Mutating a nanobody against a NadR/Ttd14 AAA domain protein

The target was a NadR/Ttd14 AAA domain-containing protein from Bacteroidota, possibly a single domain of it. Its site was built from helices and loops, and mixed aromatic and aliphatic side chains with polar and charged ones.

Target sequence: MMKKVVLTGPESSGKTVLAEKLAKHYQTVWVPEYAREYCKKHGNVDLTPMDFAHIAGGQLLLEDQMAKKANGLLICDTDLISTEVWADYFLDECPKWIMETNRTRYYDLFLLLAPDIPWIDDGIRNFNHIREEHFEKLRDGLKKRGVPFEIISGDFGERFQRAVKIIDWMLR

Starting nanobody: DVQLQESGGGLVQAGGSLRLSCAASGSFSSFAIAGWWRQAPGKEREFVARISKRGRIELADSVKGRFTISIDSAENTLALQMNRLKPEDTAVYYCFAWYFTEYWGQGTQVTVSS

The predicted pose of the binder on its target:
């Protein structure tokens, strides 16, 4: 049975590079973030609910297309939990069908990539920074879904080794 | 290339009021979030207030009831009305905007004398 692993995280967390490297390691394919292609063609200014609908639908279509080429494992660069968080930032709401899809679409594992945030000795994290806040919103979204997820941190080599260890365990 | 410029800072007595303004080289309606942060000497930069494109407002607990944030679409400015100022409000105030990338102004000094 094919397994699906999602990489999620805030901007500049290395999701795309890690997804590509994992797909090569497991001799399979990966699903790129469709929002990148969409915004290249249509721009990213004044995003509307229709833009988010196209991004969400395109991501699902691309995921389903790449699943046909997968070798027992599909590596996904993002999913609609991320789209829901973005919609809240840009629209102060999320299209209802995206939220409904998030409740029903199945993935075997999420790897949540931490921003490179140094540990603060006083234990206080500045969550008012958008990137840090984004990470927390993603983590909360994953917790609410009750799906398996692991947080990935460290430099790129550490992240890759940790991701491989977790995925190998899942595949056993 | 977005540029933000604050104005309206200065010296004020405790209990007084100041109004900060921020002008942008682009339209404020294009940002998903706009707001204000501040930094007192020797302290980390801290959140003060923000407003979303659709009008959702968040204020730091320390300024609730005293500060008001707004966007004037006609003048294309972000404003922070600061009332009942305290010496603890003394800081450099930074205009902030976000749309995929964070944009910061140069800062304006607010000094509240006791």
């Amino acid at each position: 049975m094919m397994k699906k692993v999602v990489l999620t995280g805030p901007e500049s967390s290395g999701k795309t590079v890690l997804a590509e490297k994992l797909a090569k390691h497991y001799q399979t394919v990966w699903v790129p973030e469709y929002a990148r292609e969409y915004c290249k063609k249509h721009g990213n200014v004044d995003l509307t609910p229709m833009d988010f609908a196209h991004i969400a639908g395109g991501q699902l279509l691309l995921e389903d297309q790449m699943a046909k080429k997968a070798n027992g494992l599909l590596i996904c660069d993002t999913d609609l939990i991320s789209t829901e968080v973005w919609a809240d930032y840009f629209l102060d709401e999320c299209p209802k069908w995206i939220m409904e899809t998030n409740r029903t679409r199945y993935y075997d594992l999420f790897l949540l990539l931490a921003p490179d945030i140094p540990w603060i000795d006083d234990g206080i994290r500045n969550f008012n920074h958008i990137r840090e806040e984004h990470f927390e919103k993603l983590r909360d979204g994953l917790k609410k879904r009750g799906v398996p997820f692991e947080i990935i941190s460290g430099d790129f080599g550490e992240r890759f080794q940790r991701a491989v260890k977790i995925i190998d365990w899942m595949l056993r | 290339d977005v540029q933000l410029q604050e104005s309206g800072g200065g010296l004020v007595q405790a209990g007084g009021s100041l109004r900060l303004s921020c002008a942008a080289s682009g339209s404020f309606s294009s940002f998903a979030i706009a707001g204000w942060w501040r930094q007192a000497p020797g302290k980390e930069r801290e959140f003060v207030a923000r407003i979303s494109k659709r009008g959702r407002i968040e204020l730091a607990d320390s300024v609730k009831g005293r500060f008001t944030i707004s966007i004037d679409s006609a003048e294309n400015t972000l404003a922070l009305q600061m009332n009942r100022l305290k010496p603890e409000d003394t800081a450099v105030y930074y205009c902030f905007a976000w749309y995929f990338t964070e944009y910061w102004g140069q800062g304006t000094q607010v000094t509240v004398s006791s």

Every structure and outcome here was predicted by a model, and none was measured. Residues were numbered sequentially along each chain, without an antibody numbering scheme. Each round made one mutation in the working design, the best nanobody so far, and compared the two.

Round 1 put tyrosine in place of Arg50, a residue in the nanobody's CDR2 loop that formed a salt bridge with target Glu133. Predicted affinity was far lower. The variant could not be placed reliably on the target, probably because a neutral ring could not supply the charge that paired with the glutamate.

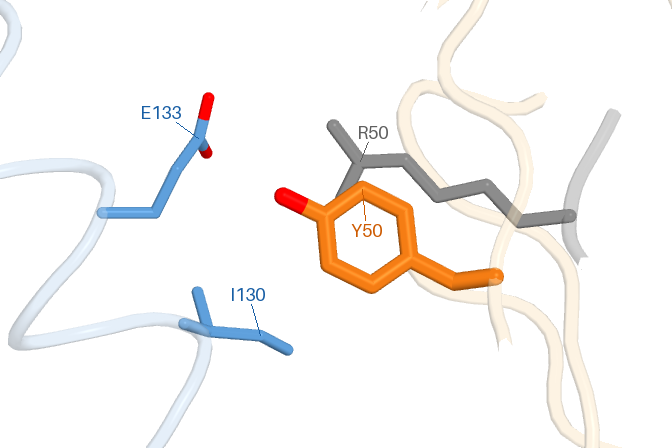
Tyrosine (orange) in place of Arg50 (gray), with target Ile130 and Glu133 (blue). These views use one predicted model apiece and draw its polar contacts as dashes; some don't hold up in repeat predictions, and the text doesn't count them.

Round 2 tried arginine in place of Trp98, which lay in CDR3 against target Tyr89, Phe90 and Ile130. The variant scored far below the working design and had no dependable binding pose. Burying a charge among nonpolar groups is costly, which may explain the result.

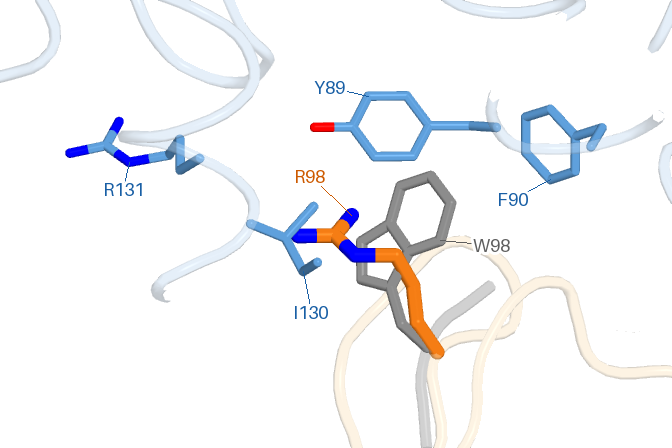
Arginine in place of Trp98, overlaid on the earlier pose, with target Tyr89, Phe90 and Ile130.

Round 3 placed lysine in place of Arg54, a CDR2 residue resting on target Leu91 and Asp92. It came out ahead in the prediction and became the working design. The lysine hydrogen-bonded to the backbone of target Asp88 and Leu91, and the nanobody shifted. Its Ser30, Phe31 and Ile33 gained contacts with target Val45, Asn44 and Ile130, respectively. Meanwhile its Trp37 left target His129, its Ser52 lost a hydrogen bond to target Asp92, and its Arg56 lost a salt bridge to target Asp88. Lysine's compact amine may have suited the backbone carbonyls, though the wider rearrangement could have mattered as much.

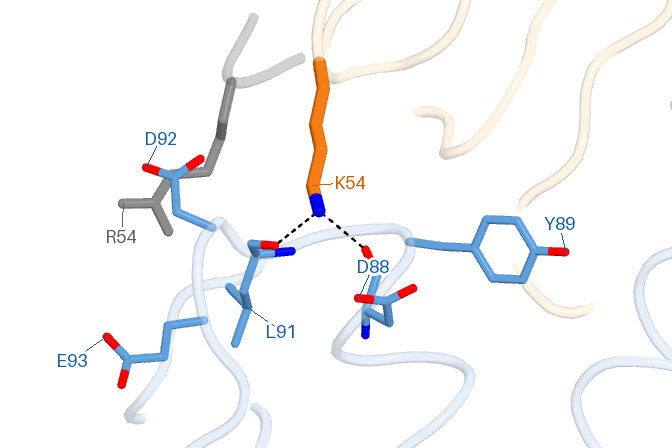
Lysine in place of Arg54, with target Asp88, Leu91 and Asp92.

Round 4 tested glycine in place of Arg50, the salt-bridge partner of target Glu133. The variant was far inferior by the score, and no convincing complex emerged. Since both a large neutral side chain and no side chain had failed here, the positive charge probably mattered.

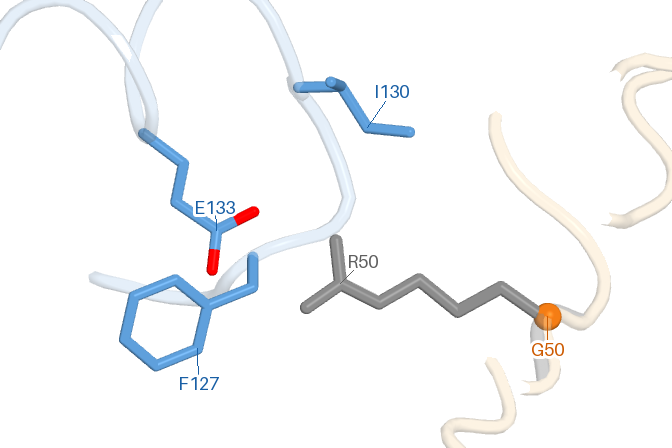
Glycine in place of Arg50, overlaid on the earlier pose, with target Phe127, Ile130 and Glu133.

Round 5 moved to CDR1, with leucine in place of Phe31, which touched target Asn44. Predicted affinity was much lower, and the nanobody's position became uncertain. That contact alone hardly explained so large a loss, although the ring may also have supported the shape of its loop.

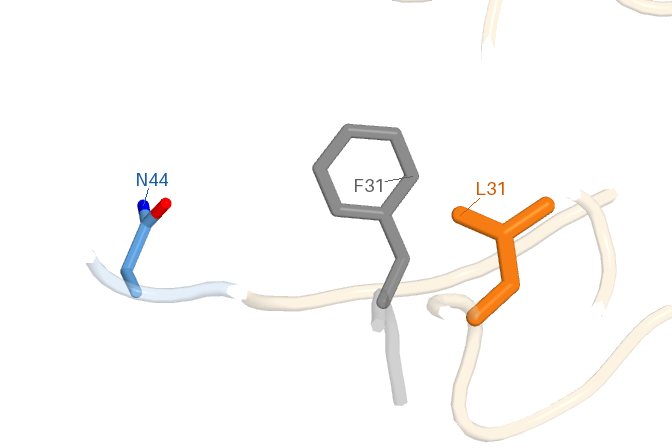
Leucine in place of Phe31, with target Asn44.

Round 6 introduced tryptophan in place of Glu102, a CDR3 residue that lay along target Arg131 and formed a salt bridge with it. The variant came out far behind in the prediction, with no trustworthy pose. Trading a complementary charge for a bulky neutral ring was the likely cause.

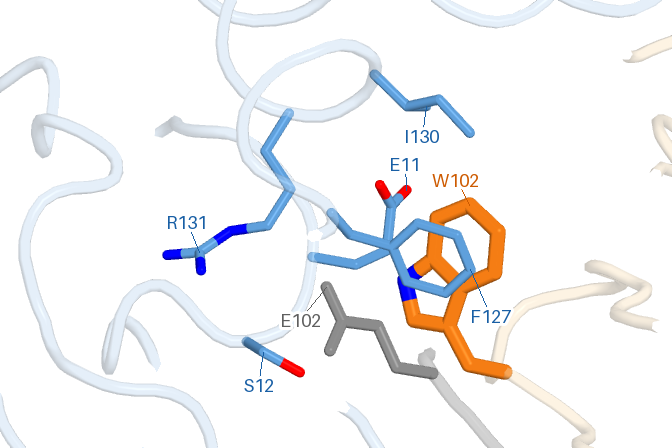
Tryptophan in place of Glu102, with target Glu11, Ile130 and Arg131.

Round 7 put tyrosine in place of Phe100, whose ring reached from CDR3 into a pocket formed by target Cys39, Leu47, Trp86 and Phe90. It scored far below the working design, and the model could not settle on a complex. Tyrosine adds only a hydroxyl, so the pocket seemed to lack either room or a hydrogen-bond partner for it.

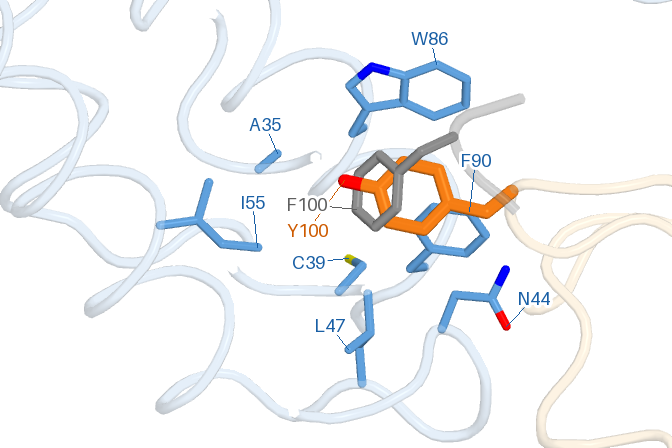
Tyrosine in place of Phe100, with target Cys39, Leu47, Trp86 and Phe90.

Round 8 tried leucine in place of Tyr99. This CDR3 tyrosine contacted target Cys39, Asn44, Leu47 and Phe90, and hydrogen-bonded to the backbone of target Gly43 and Val45. Predicted affinity was far lower. Leucine kept only the Phe90 contact, while nanobody Phe31 and Phe100 parted from target Asn44 and Phe90, respectively. New contacts elsewhere, including a hydrogen bond from nanobody Ser30 to the backbone of target Asn44, apparently could not make up for the ring and its hydrogen bonds.

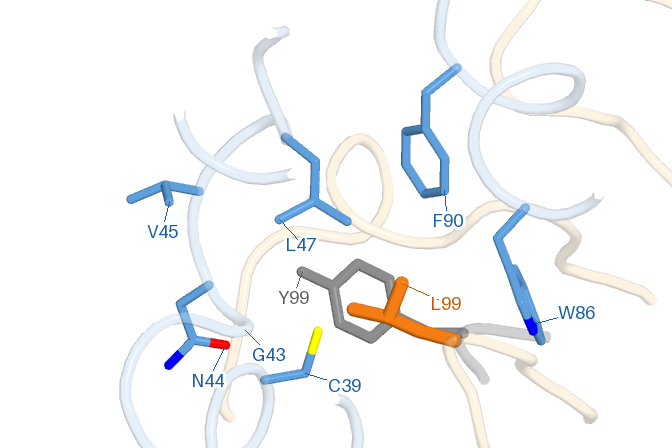
Leucine in place of Tyr99, with target Gly43, Asn44, Val45 and Phe90.

Round 9 tested histidine in place of Tyr99, the same ring that bridged the target's Asn44 loop and Phe90. The variant was inferior by the score. Histidine touched both residues and hydrogen-bonded to the Asn44 backbone, but lost target Cys39, Leu47 and the original backbone bonds, while other contacts shifted. A small polar ring seemed to do more of tyrosine's job than leucine had, though still too little.

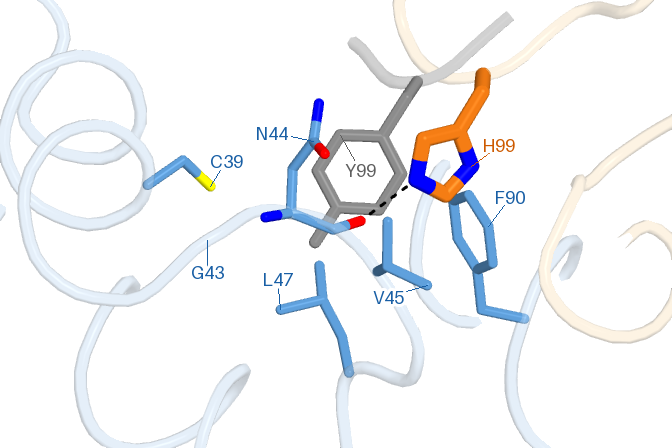
Histidine in place of Tyr99, with target Cys39, Asn44, Leu47 and Phe90.

Round 10 put arginine in place of Phe100, which sat among target Cys39, Leu47, Trp86 and Phe90. It came out far behind in the prediction and gave no reliable pose. Together with the tyrosine variant, this suggested a pocket intolerant of larger, more polar side chains.

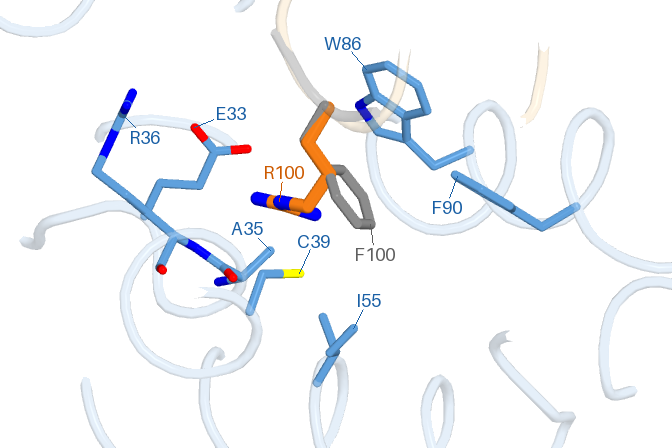
Arginine in place of Phe100, overlaid on the earlier pose, with target Cys39, Trp86 and Phe90.

Round 11 introduced asparagine in place of Ser30, a CDR1 residue touching target Val45. The variant scored far below the working design. Asparagine lay against target Asp46 instead, nanobody Ala32 reached target Tyr89, and nanobody Lys54 gained a salt bridge with target Asp88. These contacts did not explain the loss.

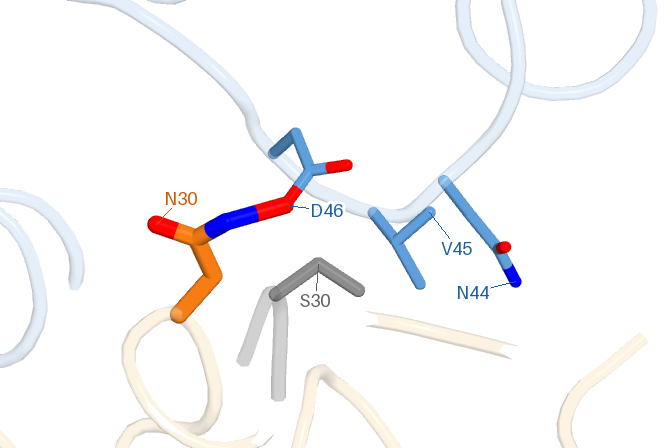
Asparagine in place of Ser30, with target Asn44, Val45 and Asp46.

Round 12 tried leucine in place of Trp98, which by then contacted target Trp86, Tyr89, Ile130 and His134. Predicted affinity was higher, and Leu98 joined Lys54 in the working design. Leucine touched only target Trp86. Nanobody Ala32 gained target Tyr89, while nanobody Ser30 left target Val45 and nanobody Tyr99 lost its bond to target Gly43. A smaller side chain that remained nonpolar may have let the loops sit more comfortably, even with fewer contacts of its own.

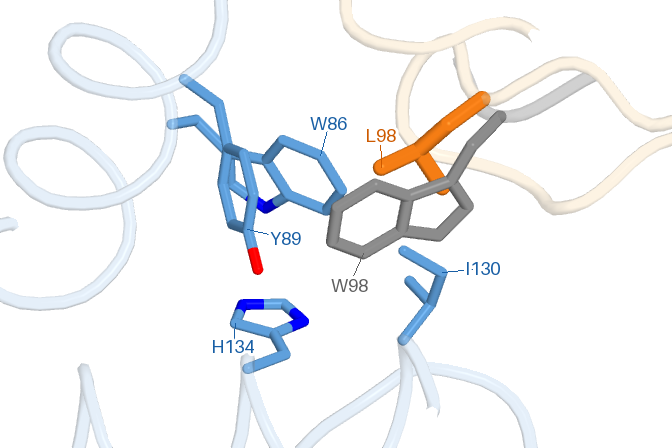
Leucine in place of Trp98, with target Trp86, Tyr89, Ile130 and His134.

Round 13 put arginine in place of Thr101, a CDR3 residue that only grazed target Glu11. The variant was far inferior by the score, and its placement was unresolved. A nearby acid did not guarantee a useful salt bridge, perhaps because the long side chain had too little room.

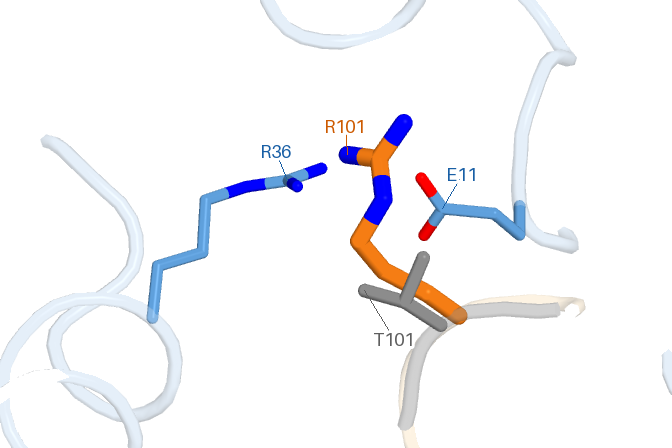
Arginine in place of Thr101, overlaid on the earlier pose, with target Glu11 and Arg36.

Round 14 tested tyrosine in place of Phe96, which rested on target Ile130 from the base of CDR3. Predicted affinity was much lower. Tyrosine kept that contact, but nanobody Trp37 lost its own with Ile130, and nanobody Glu102 lost its salt bridge to target Arg131. The added hydroxyl probably disturbed a close fit among these neighbors.

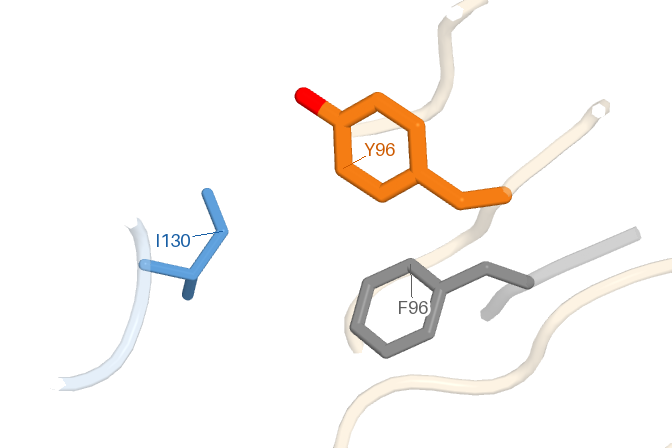
Tyrosine in place of Phe96, with target Ile130.

Round 15 introduced alanine in place of Ser30, which now lay against target Asp46. The variant came out behind in the prediction. Alanine kept the contact, and nanobody Arg56 gained a salt bridge with target Asp92, but nanobody Val2 left target Asn44. Serine's hydroxyl may have suited this polar spot, and the asparagine result suggested that small size mattered too.

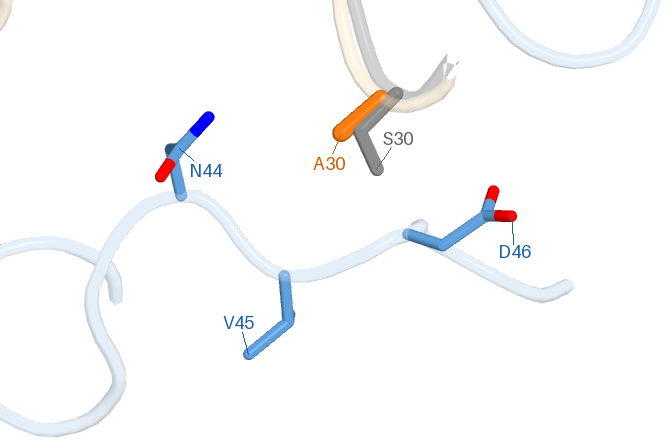
Alanine in place of Ser30, with target Asn44, Val45 and Asp46.

Round 16 put histidine in place of Leu98, which leaned on target Trp86. It scored far below the working design, and no credible pose was found. Tryptophan and leucine had been accepted here while arginine and histidine had not, so nonpolar character seemed more important than having a ring.

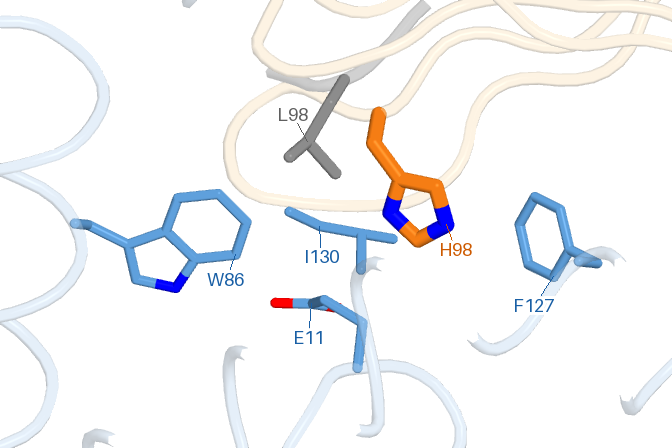
Histidine in place of Leu98, with target Trp86, Phe127 and Ile130.

The best design overall came from round 12 and carried lysine in place of Arg54 and leucine in place of Trp98. Its predicted affinity was far higher than that of the starting nanobody, and its interface was modelled with confidence.

Final nanobody: DVQLQESGGGLVQAGGSLRLSCAASGSFSSFAIAGWWRQAPGKEREFVARISKKGRIELADSVKGRFTISIDSAENTLALQMNRLKPEDTAVYYCFALYFTEYWGQGTQVTVSS

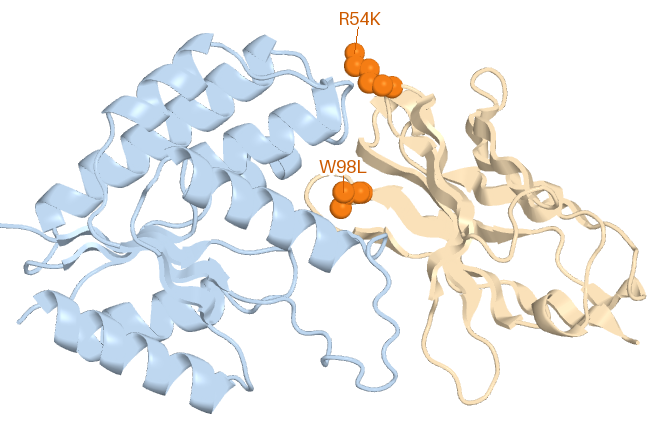
The final complex, with the target pale blue, the nanobody pale orange and its Lys54 and Leu98 side chains as orange spheres.

The predictions favored a binder whose CDR3 filled the target's nonpolar surface precisely. That meant phenylalanine at position 100 against target Cys39, Leu47, Phe52, Trp86 and Phe90, and tyrosine at 99 to pack alongside and bond to the backbone of target Val45. Position 98 did best with a medium-sized nonpolar side chain on target Trp86, and position 96 with phenylalanine on target Ile130.

Around this core, the predictions favored arginine at binder position 50 opposite target Glu133, glutamate at 102 opposite target Arg131, lysine at 54, and serine and phenylalanine at 30 and 31. They disfavored removing either salt bridge, adding a hydroxyl at 96 or 100, placing polar or charged side chains at 98 or 100, shrinking the side chain at 99, and putting arginine at 101.